Q: A single histidine sits among the strands and loops of this site, on an S1C family serine protease from Alphaproteobacteria. The binder is a nanobody, numbered sequentially along its chain.

Target: ILDDLARGRSPHPARPWLGVFAQEMENHVVVVGISPKGPAARAEIKPGDLILAVDGKPVSDLTEFYAVMWSLGEAGVTVPLKILREGDAFEVEVRSMDRNALLKKRRLN

Starting nanobody: QVQLVESGGGLVQAEGSLRLSCLVSGDISSNPVLGWYRQAPGKQREFVARIISESMISYADSVRGRFTISKDNSKKTLYLQMGSLQPEDTAVYYCRLIDIDDYWGQGTQVTVSS

Co-folded model of the target and the binder:
Amino acid sequence: ILDDLARGRSPHPARPWLGVFAQEMENHVVVVGISPKGPAARAEIKPGDLILAVDGKPVSDLTEFYAVMWSLGEAGVTVPLKILREGDAFEVEVRSMDRNALLKKRRLN
Amino acid sequence: QVQLVESGGGLVQAEGSLRLSCLVSGDISSNPVLGWYRQAPGKQREFVARIISESMISYADSVRGRFTISKDNSKKTLYLQMGSLQPEDTAVYYCRLIDIDDYWGQGTQVTVSS
Repeated sequence: ILDDLARGRSPHPARPWLGVFAQEMENHVVVVGISPKGPAARAEIKPGDLILAVDGKPVSDLTEFYAVMWSLGEAGVTVPLKILREGDAFEVEVRSMDRNALLKKRRLN
Repeated sequence: QVQLVESGGGLVQAEGSLRLSCLVSGDISSNPVLGWYRQAPGKQREFVARIISESMISYADSVRGRFTISKDNSKKTLYLQMGSLQPEDTAVYYCRLIDIDDYWGQGTQVTVSS
């Protein structure tokens, strides 16, 4: 099944996707939603979380957030995030994926 | 560099009020995440409140409705208005700026007598 997807691949490498829906609010990147089957859901990121940094680099708007994340590599790259949840600041590593792989295939065990 | 200096602590009777201040100086972002934490004797430091803007405030359940966090950007000062104080609010209160690196003040003692 994954081999069939590879035969139709775009000429451009897939960008990292985390399955977060984010807004910029007051110079911060705020998680407002989570794709239920995506990497962020598996990493237990939640709506209301702030993303303070990507790979140790502070981010204050969506342009910075995506630019830094996409600079880390192709889909499948691990994206380190610094998160603020209420009063707790912590780091989490989120294994990114290709968004299209979620839509087209089921993971088989 | 960032420096945080708390003031306004002291001894107050139960049901009383107290206002803490935290002067923030140094090279900081235009809208930093600022918060108050406290540590009672023999306990771990705990979250009290944090503010990003007037529409982005969070409180610990134990202080919701009694404490009000605010800031004055022109004075670079964070405030905590504490009302209906109880002996269990006795602690050292710390100001915090949450960034890539955490910045903490040295703390100010609040003692609530019964």

What are the outcomes based on?

A: Structures and outcomes alike come from computation, and no affinity is measured. Each trial mutates the working design, the best nanobody so far.

Q: In CDR1, N31 hydrogen-bonds to target E26 and H28, while D102 in CDR3 has no steady contact. How do you rate N31S/D102W?

A: Very harmful, most likely, with no reliable pose predicted. Serine may be too short to reach the E26 backbone, though the tryptophan could also be responsible.

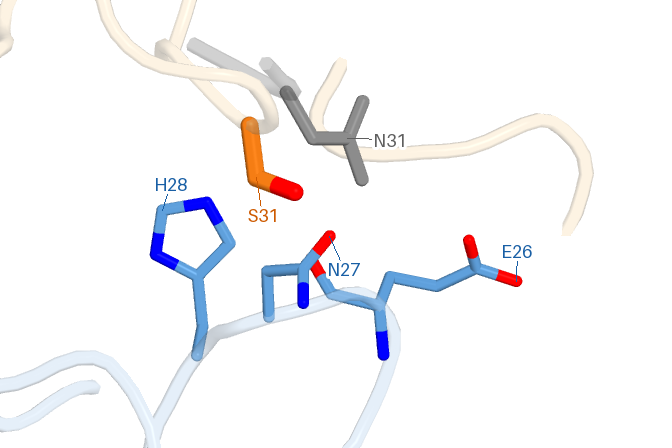
N31S on the earlier pose near target E26, N27 and H28, with the old side chain gray, the new orange and the target blue. Dashes in these pictures mark polar contacts in a single prediction; the text follows the consensus of the predictions, so the two can differ.

Q: V33 rests on target L84, and I52 in CDR2 on target H28 and L50. How would V33A/I52S change the interaction?

A: It is predicted to weaken it greatly. The model finds no convincing complex, perhaps because both mutations strip away hydrophobic surface.

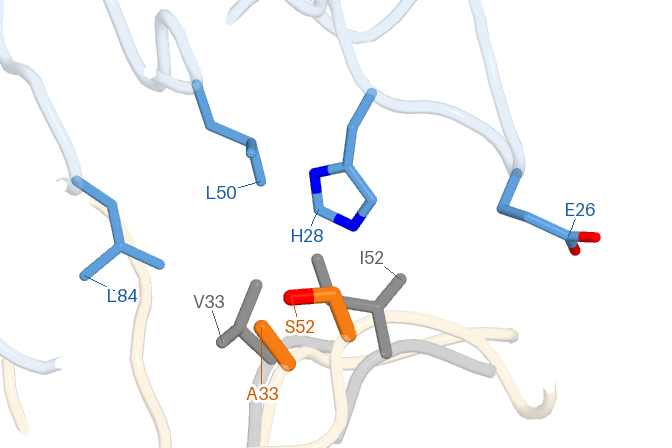
V33A/I52S on the earlier pose, near target H28, L50 and L84.

Q: I100 lies against target A53 and P58, and its backbone bonds to target K82. Does I52R/I100Q compromise binding?

A: Yes, severely, in the prediction. No dependable pose emerges; these largely nonpolar patches probably suit polar side chains poorly.

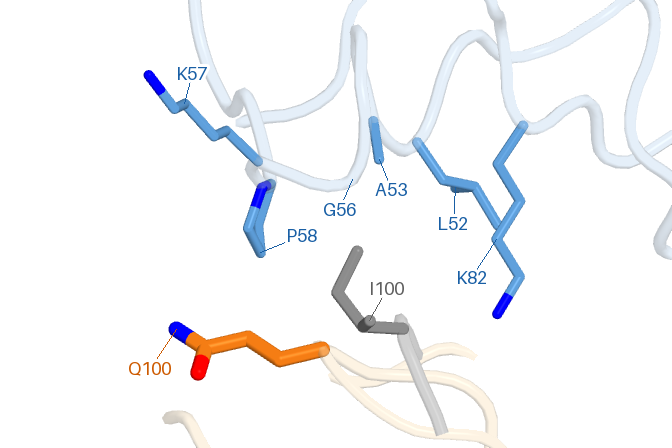
I100Q beside target A53, P58 and K82.

Q: D99 also makes a backbone hydrogen bond to target K82. Would you expect D99S/I100V to help?

A: Yes, it should help, and it becomes the working design. Both backbone bonds persist, and V100 keeps target P58 while releasing A53. Smaller side chains may fit this strand better, but the contacts don't clearly explain the gain.

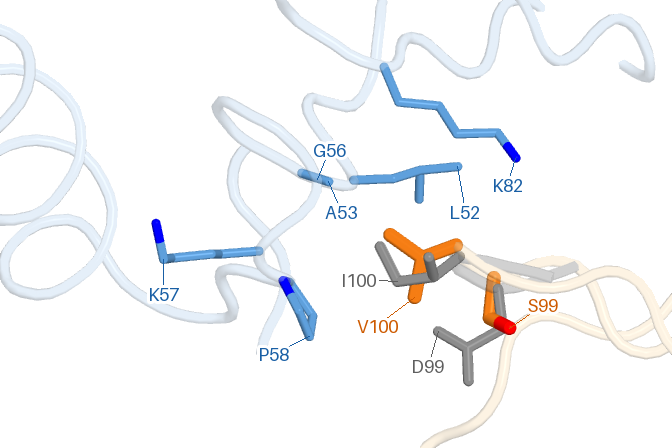
D99S/I100V beside target A53, P58 and K82.

Q: V33 now only grazes target H28, L50 and L84, while I98 presses on L84. Your rating of V33P/I98V?

A: Harmful, most likely. P33 settles against target H28 and L84, but V98 only brushes L84. That looser contact, or proline's constraint on the backbone, may be the cost.

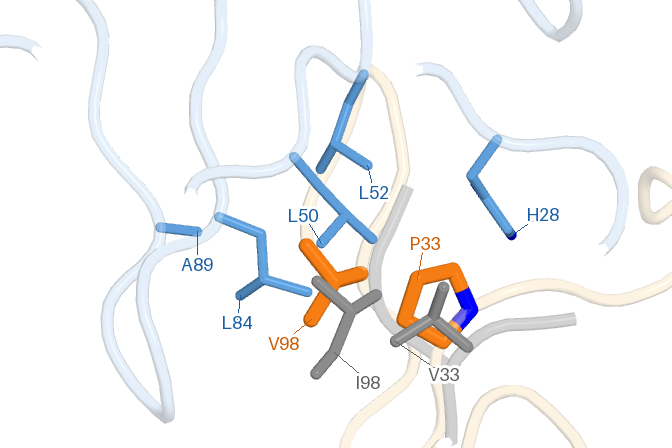
V33P/I98V near target H28, L52 and L84.

Q: S99 holds target K82 through its backbone. What would V33L/S99Y do to the interaction?

A: It should weaken it sharply, leaving no trustworthy pose. Either larger side chain could crowd the interface.

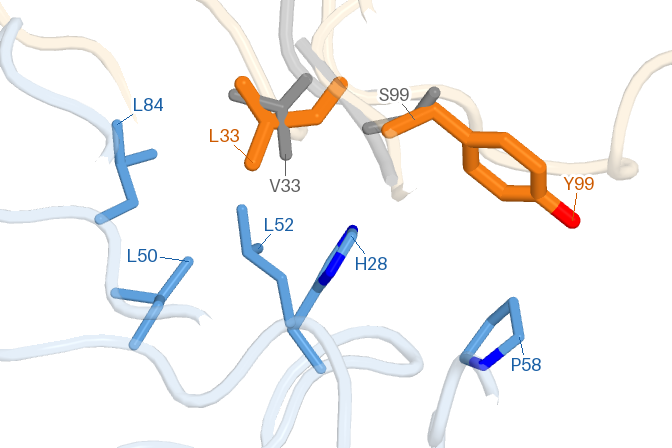
V33L/S99Y near target H28, P58 and L84.

Q: R50 hydrogen-bonds to the backbone of target E86, and I52 still covers target H28 and L50. Does R50I/I52L compromise binding?

A: Yes, it is predicted to. Binder L52 keeps both contacts and I50 reaches target L84, but R50 and binder S58 no longer bond to E86. The added packing may not repay that loss.

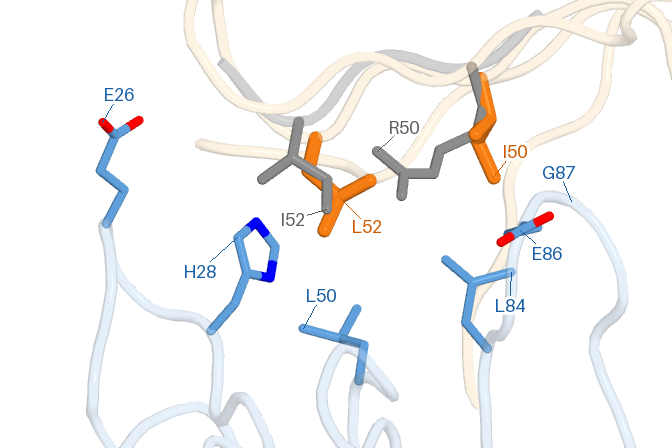
R50I/I52L among target H28, L50, L84 and E86.

Q: S53 lies against target E26. Would you expect S53R/S99R to improve engagement?

A: No, it should hinder it badly, and no credible pose is found. The arginines may be too bulky, and R99 could repel target K82.

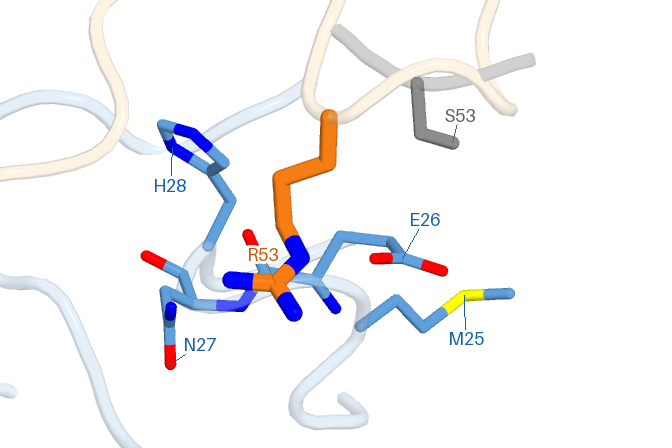
S53R on the earlier pose, near target M25, E26 and H28.

Q: S30 skims target N27, and P32 has no steady partner. How do you rate S30R/P32A?

A: Beneficial, most likely, so it becomes the working design. R30 lies along target N27 and forms a salt bridge with E64, while A32 grazes target H28. N31 trades its bond to target E26 for bonds to the backbone of target L52 and V59. The new charge pair and a loop freed of proline may both contribute.

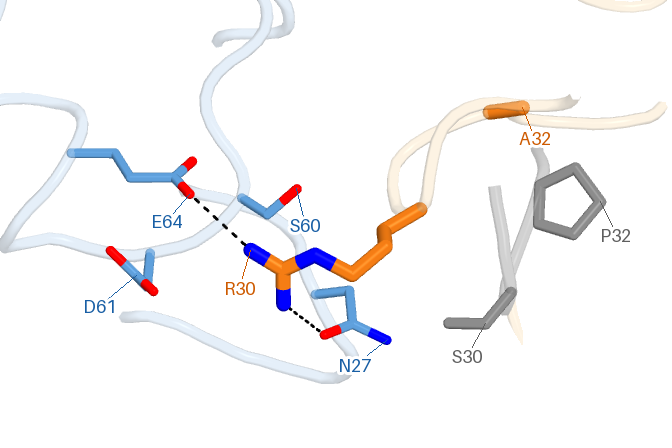
S30R/P32A near target N27 and E64, with the old binder laid onto the new pose.

Q: I52 sits on target H28 and L50, and D101 just reaches target K82. How would I52P/D101T change things?

A: It likely wouldn't change binding, so it isn't kept. P52 retains both contacts, and T101 stays peripheral. Proline's nonpolar ring apparently substitutes for isoleucine.

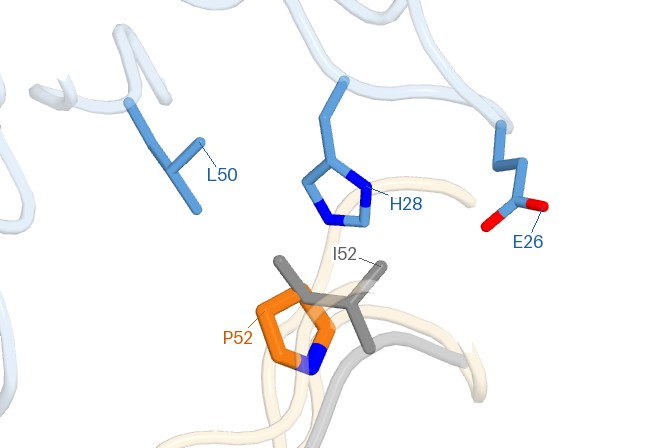
I52P beside target E26, H28 and L50.

Q: N31 now touches target H28 and S60, besides bonding to target L52 and V59. Does N31K/I52V compromise binding?

A: Yes, heavily, by prediction. K31 bonds to target S60 but loses L52 and V59, V52 loses target L50, and R30's salt bridge disappears. Lysine probably cannot reproduce the amide's paired hydrogen bonds.

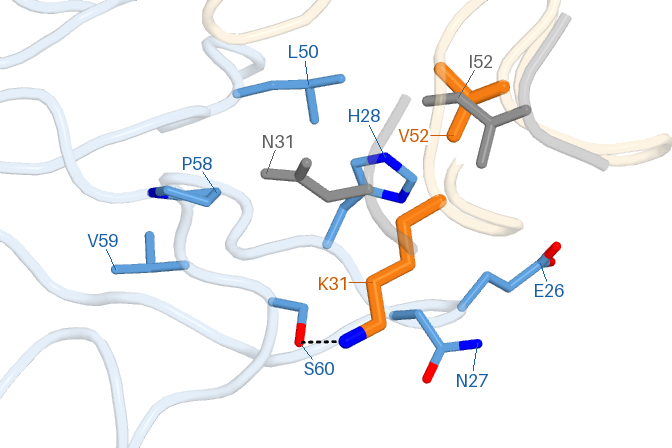
N31K/I52V near target H28, L50, V59 and S60.

Q: S55 has only glancing contact with target E26. Would you expect N31L/S55Y to help?

A: No, it should hinder engagement greatly. L31 meets target N27, P58 and S60, but its side chain cannot hydrogen-bond, which is the likelier problem since Y55 stays marginal.

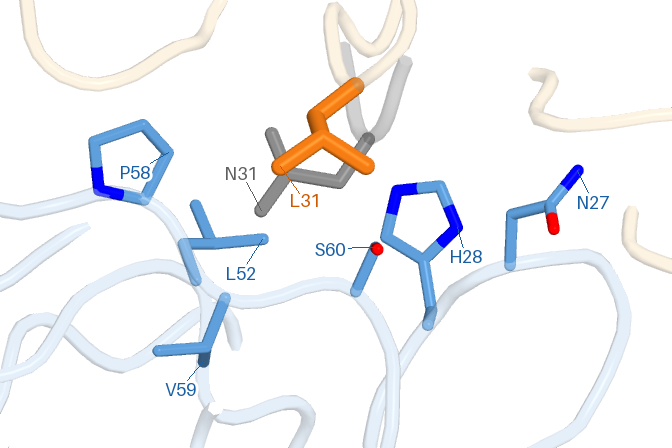
N31L near target N27, L52, V59 and S60.

Q: R50 now just brushes target L84 and E86, and S99 keeps its bond to target K82. Your rating of R50N/S99A?

A: Neutral, most likely, and the working design stays. N50 bonds to the target E86 backbone as binder S58 loses its own bond to E86, perhaps an even trade. A99 preserves the K82 bond, which needs no hydroxyl.

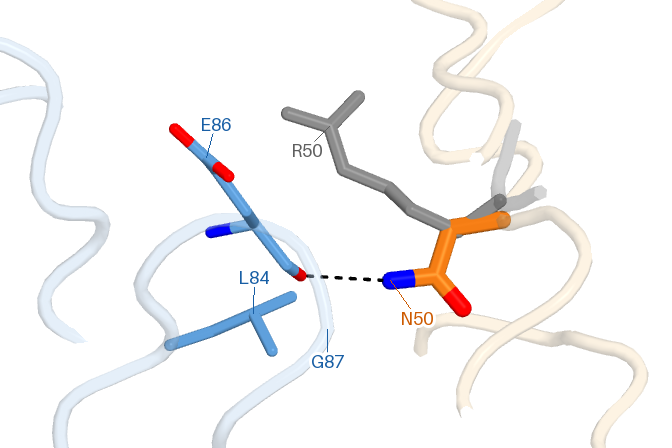
R50N beside target L84, E86 and G87.

Q: M56 lies across target M25 and E26. How would N31F/M56F change the interaction?

A: It is predicted to weaken it greatly. F56 shifts to target V30, F31 loses the bonds to target L52 and V59, and R30's salt bridge breaks. A ring seems another poor substitute for the amide, though F56 may share the blame.

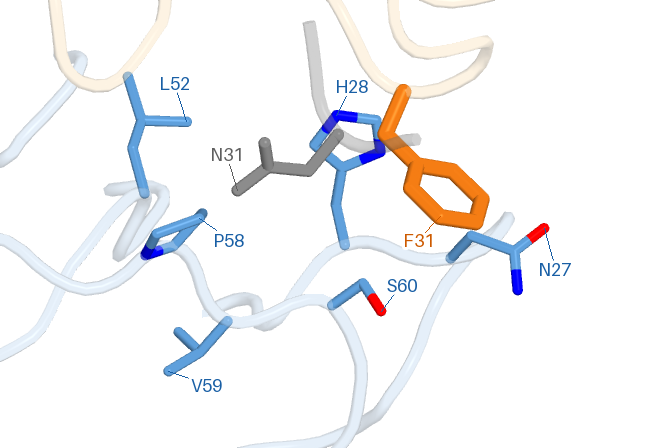
N31F near target N27, L52, V59 and S60.

Q: I98 still presses on target L84. Does I98V/S99A compromise binding?

A: No, it is predicted to match the working design, which stays. V98 finds target L52, and A99 keeps the bond to target K82. This hints that proline drove the V33P/I98V loss, although the surrounding design differs.

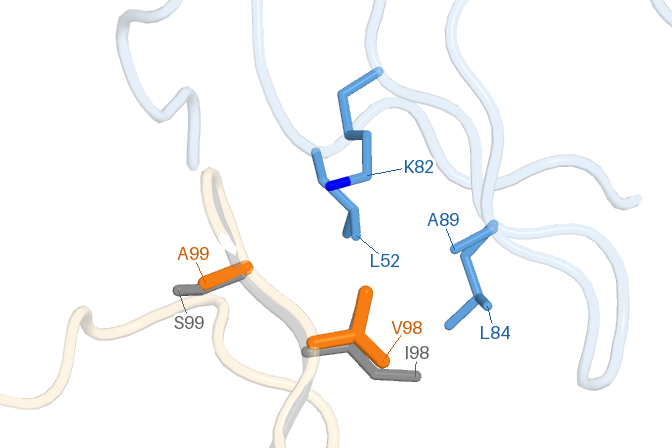
I98V/S99A near target L52, K82 and L84.

Q: R30 contacts target N27 and E64, and M56 target M25 and E26. Would you expect R30S/M56L to help?

A: No, it should hinder engagement. S30 bonds to target S60 but gives up the salt bridge, and L56 hardly reaches target M25. Either loss could account for it.

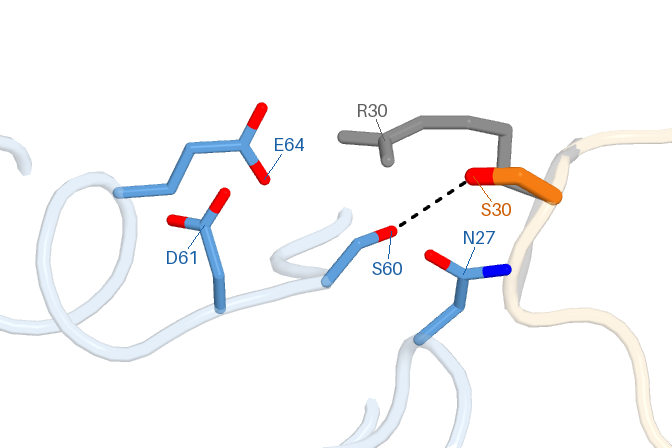
R30S near target N27, S60 and E64.

Q: Binder S58 hydrogen-bonds to target E86. How do you rate R30I/S58D?

A: Very harmful, most likely. I30 keeps target N27 but cannot pair with E64, and D58 has no steady contact, plausibly because target E86 repels it.

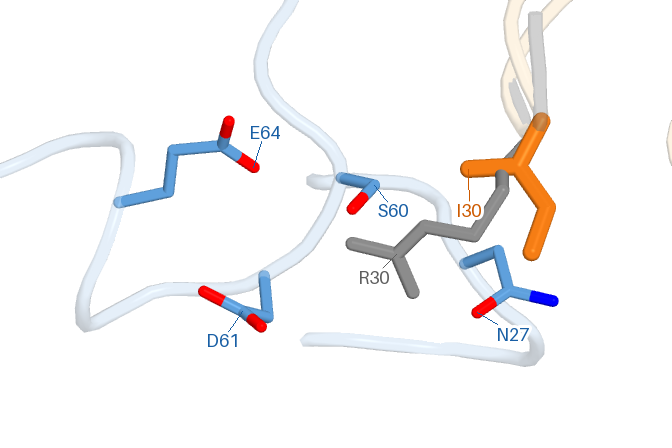
R30I near target N27, S60 and E64.

Q: With M56 on target M25 and E26, and S99 bonded to target K82, what would M56L/S99R do?

A: It should weaken binding greatly. L56 keeps only target M25, while R99 retains its backbone bond. Both designs carrying R99 fare very poorly, suggesting that bulk or positive charge is unwelcome near target K82.

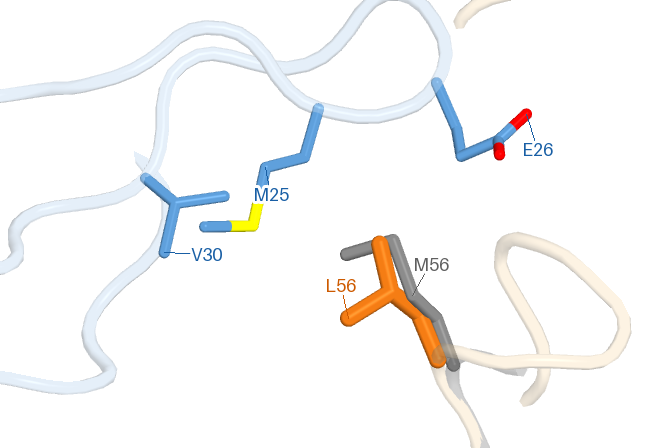
M56L beside target M25, E26 and V30.

Q: Which design comes out best?

A: The one carrying S30R/P32A/D99S/I100V, predicted to bind far better than the start, with a confidently modelled interface.

Final nanobody: QVQLVESGGGLVQAEGSLRLSCLVSGDISRNAVLGWYRQAPGKQREFVARIISESMISYADSVRGRFTISKDNSKKTLYLQMGSLQPEDTAVYYCRLISVDDYWGQGTQVTVSS

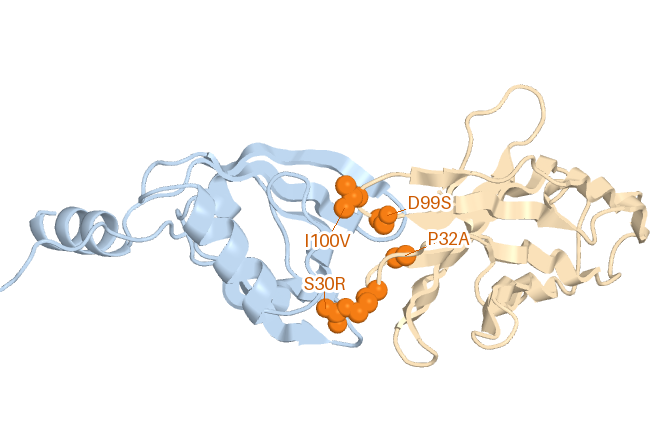
The final complex, with the target pale blue, the binder pale orange and the changed side chains as orange spheres.

Q: What does this target want from a binder?

A: In CDR1, the predictions favor arginine at 30 to pair with target E64, alanine at 32 alongside it, and asparagine at 31 to bond to the backbone of target L52 and V59. They favor compact nonpolar side chains at binder positions 33, 52 and 98, covering target H28, L50 and L84.

In CDR2, they favor methionine at 56 over target M25 and E26, and serine at 58 facing target E86. In CDR3, serine or alanine at 99 and valine at 100 suit the backbone bonds to target K82, while framework Y37 and F47 rest on target G87.

They disfavor replacing N31, polar residues at 52, bulky ones at 99 and an acid at 58. Because every trial pairs two mutations, these preferences for single positions remain inferences.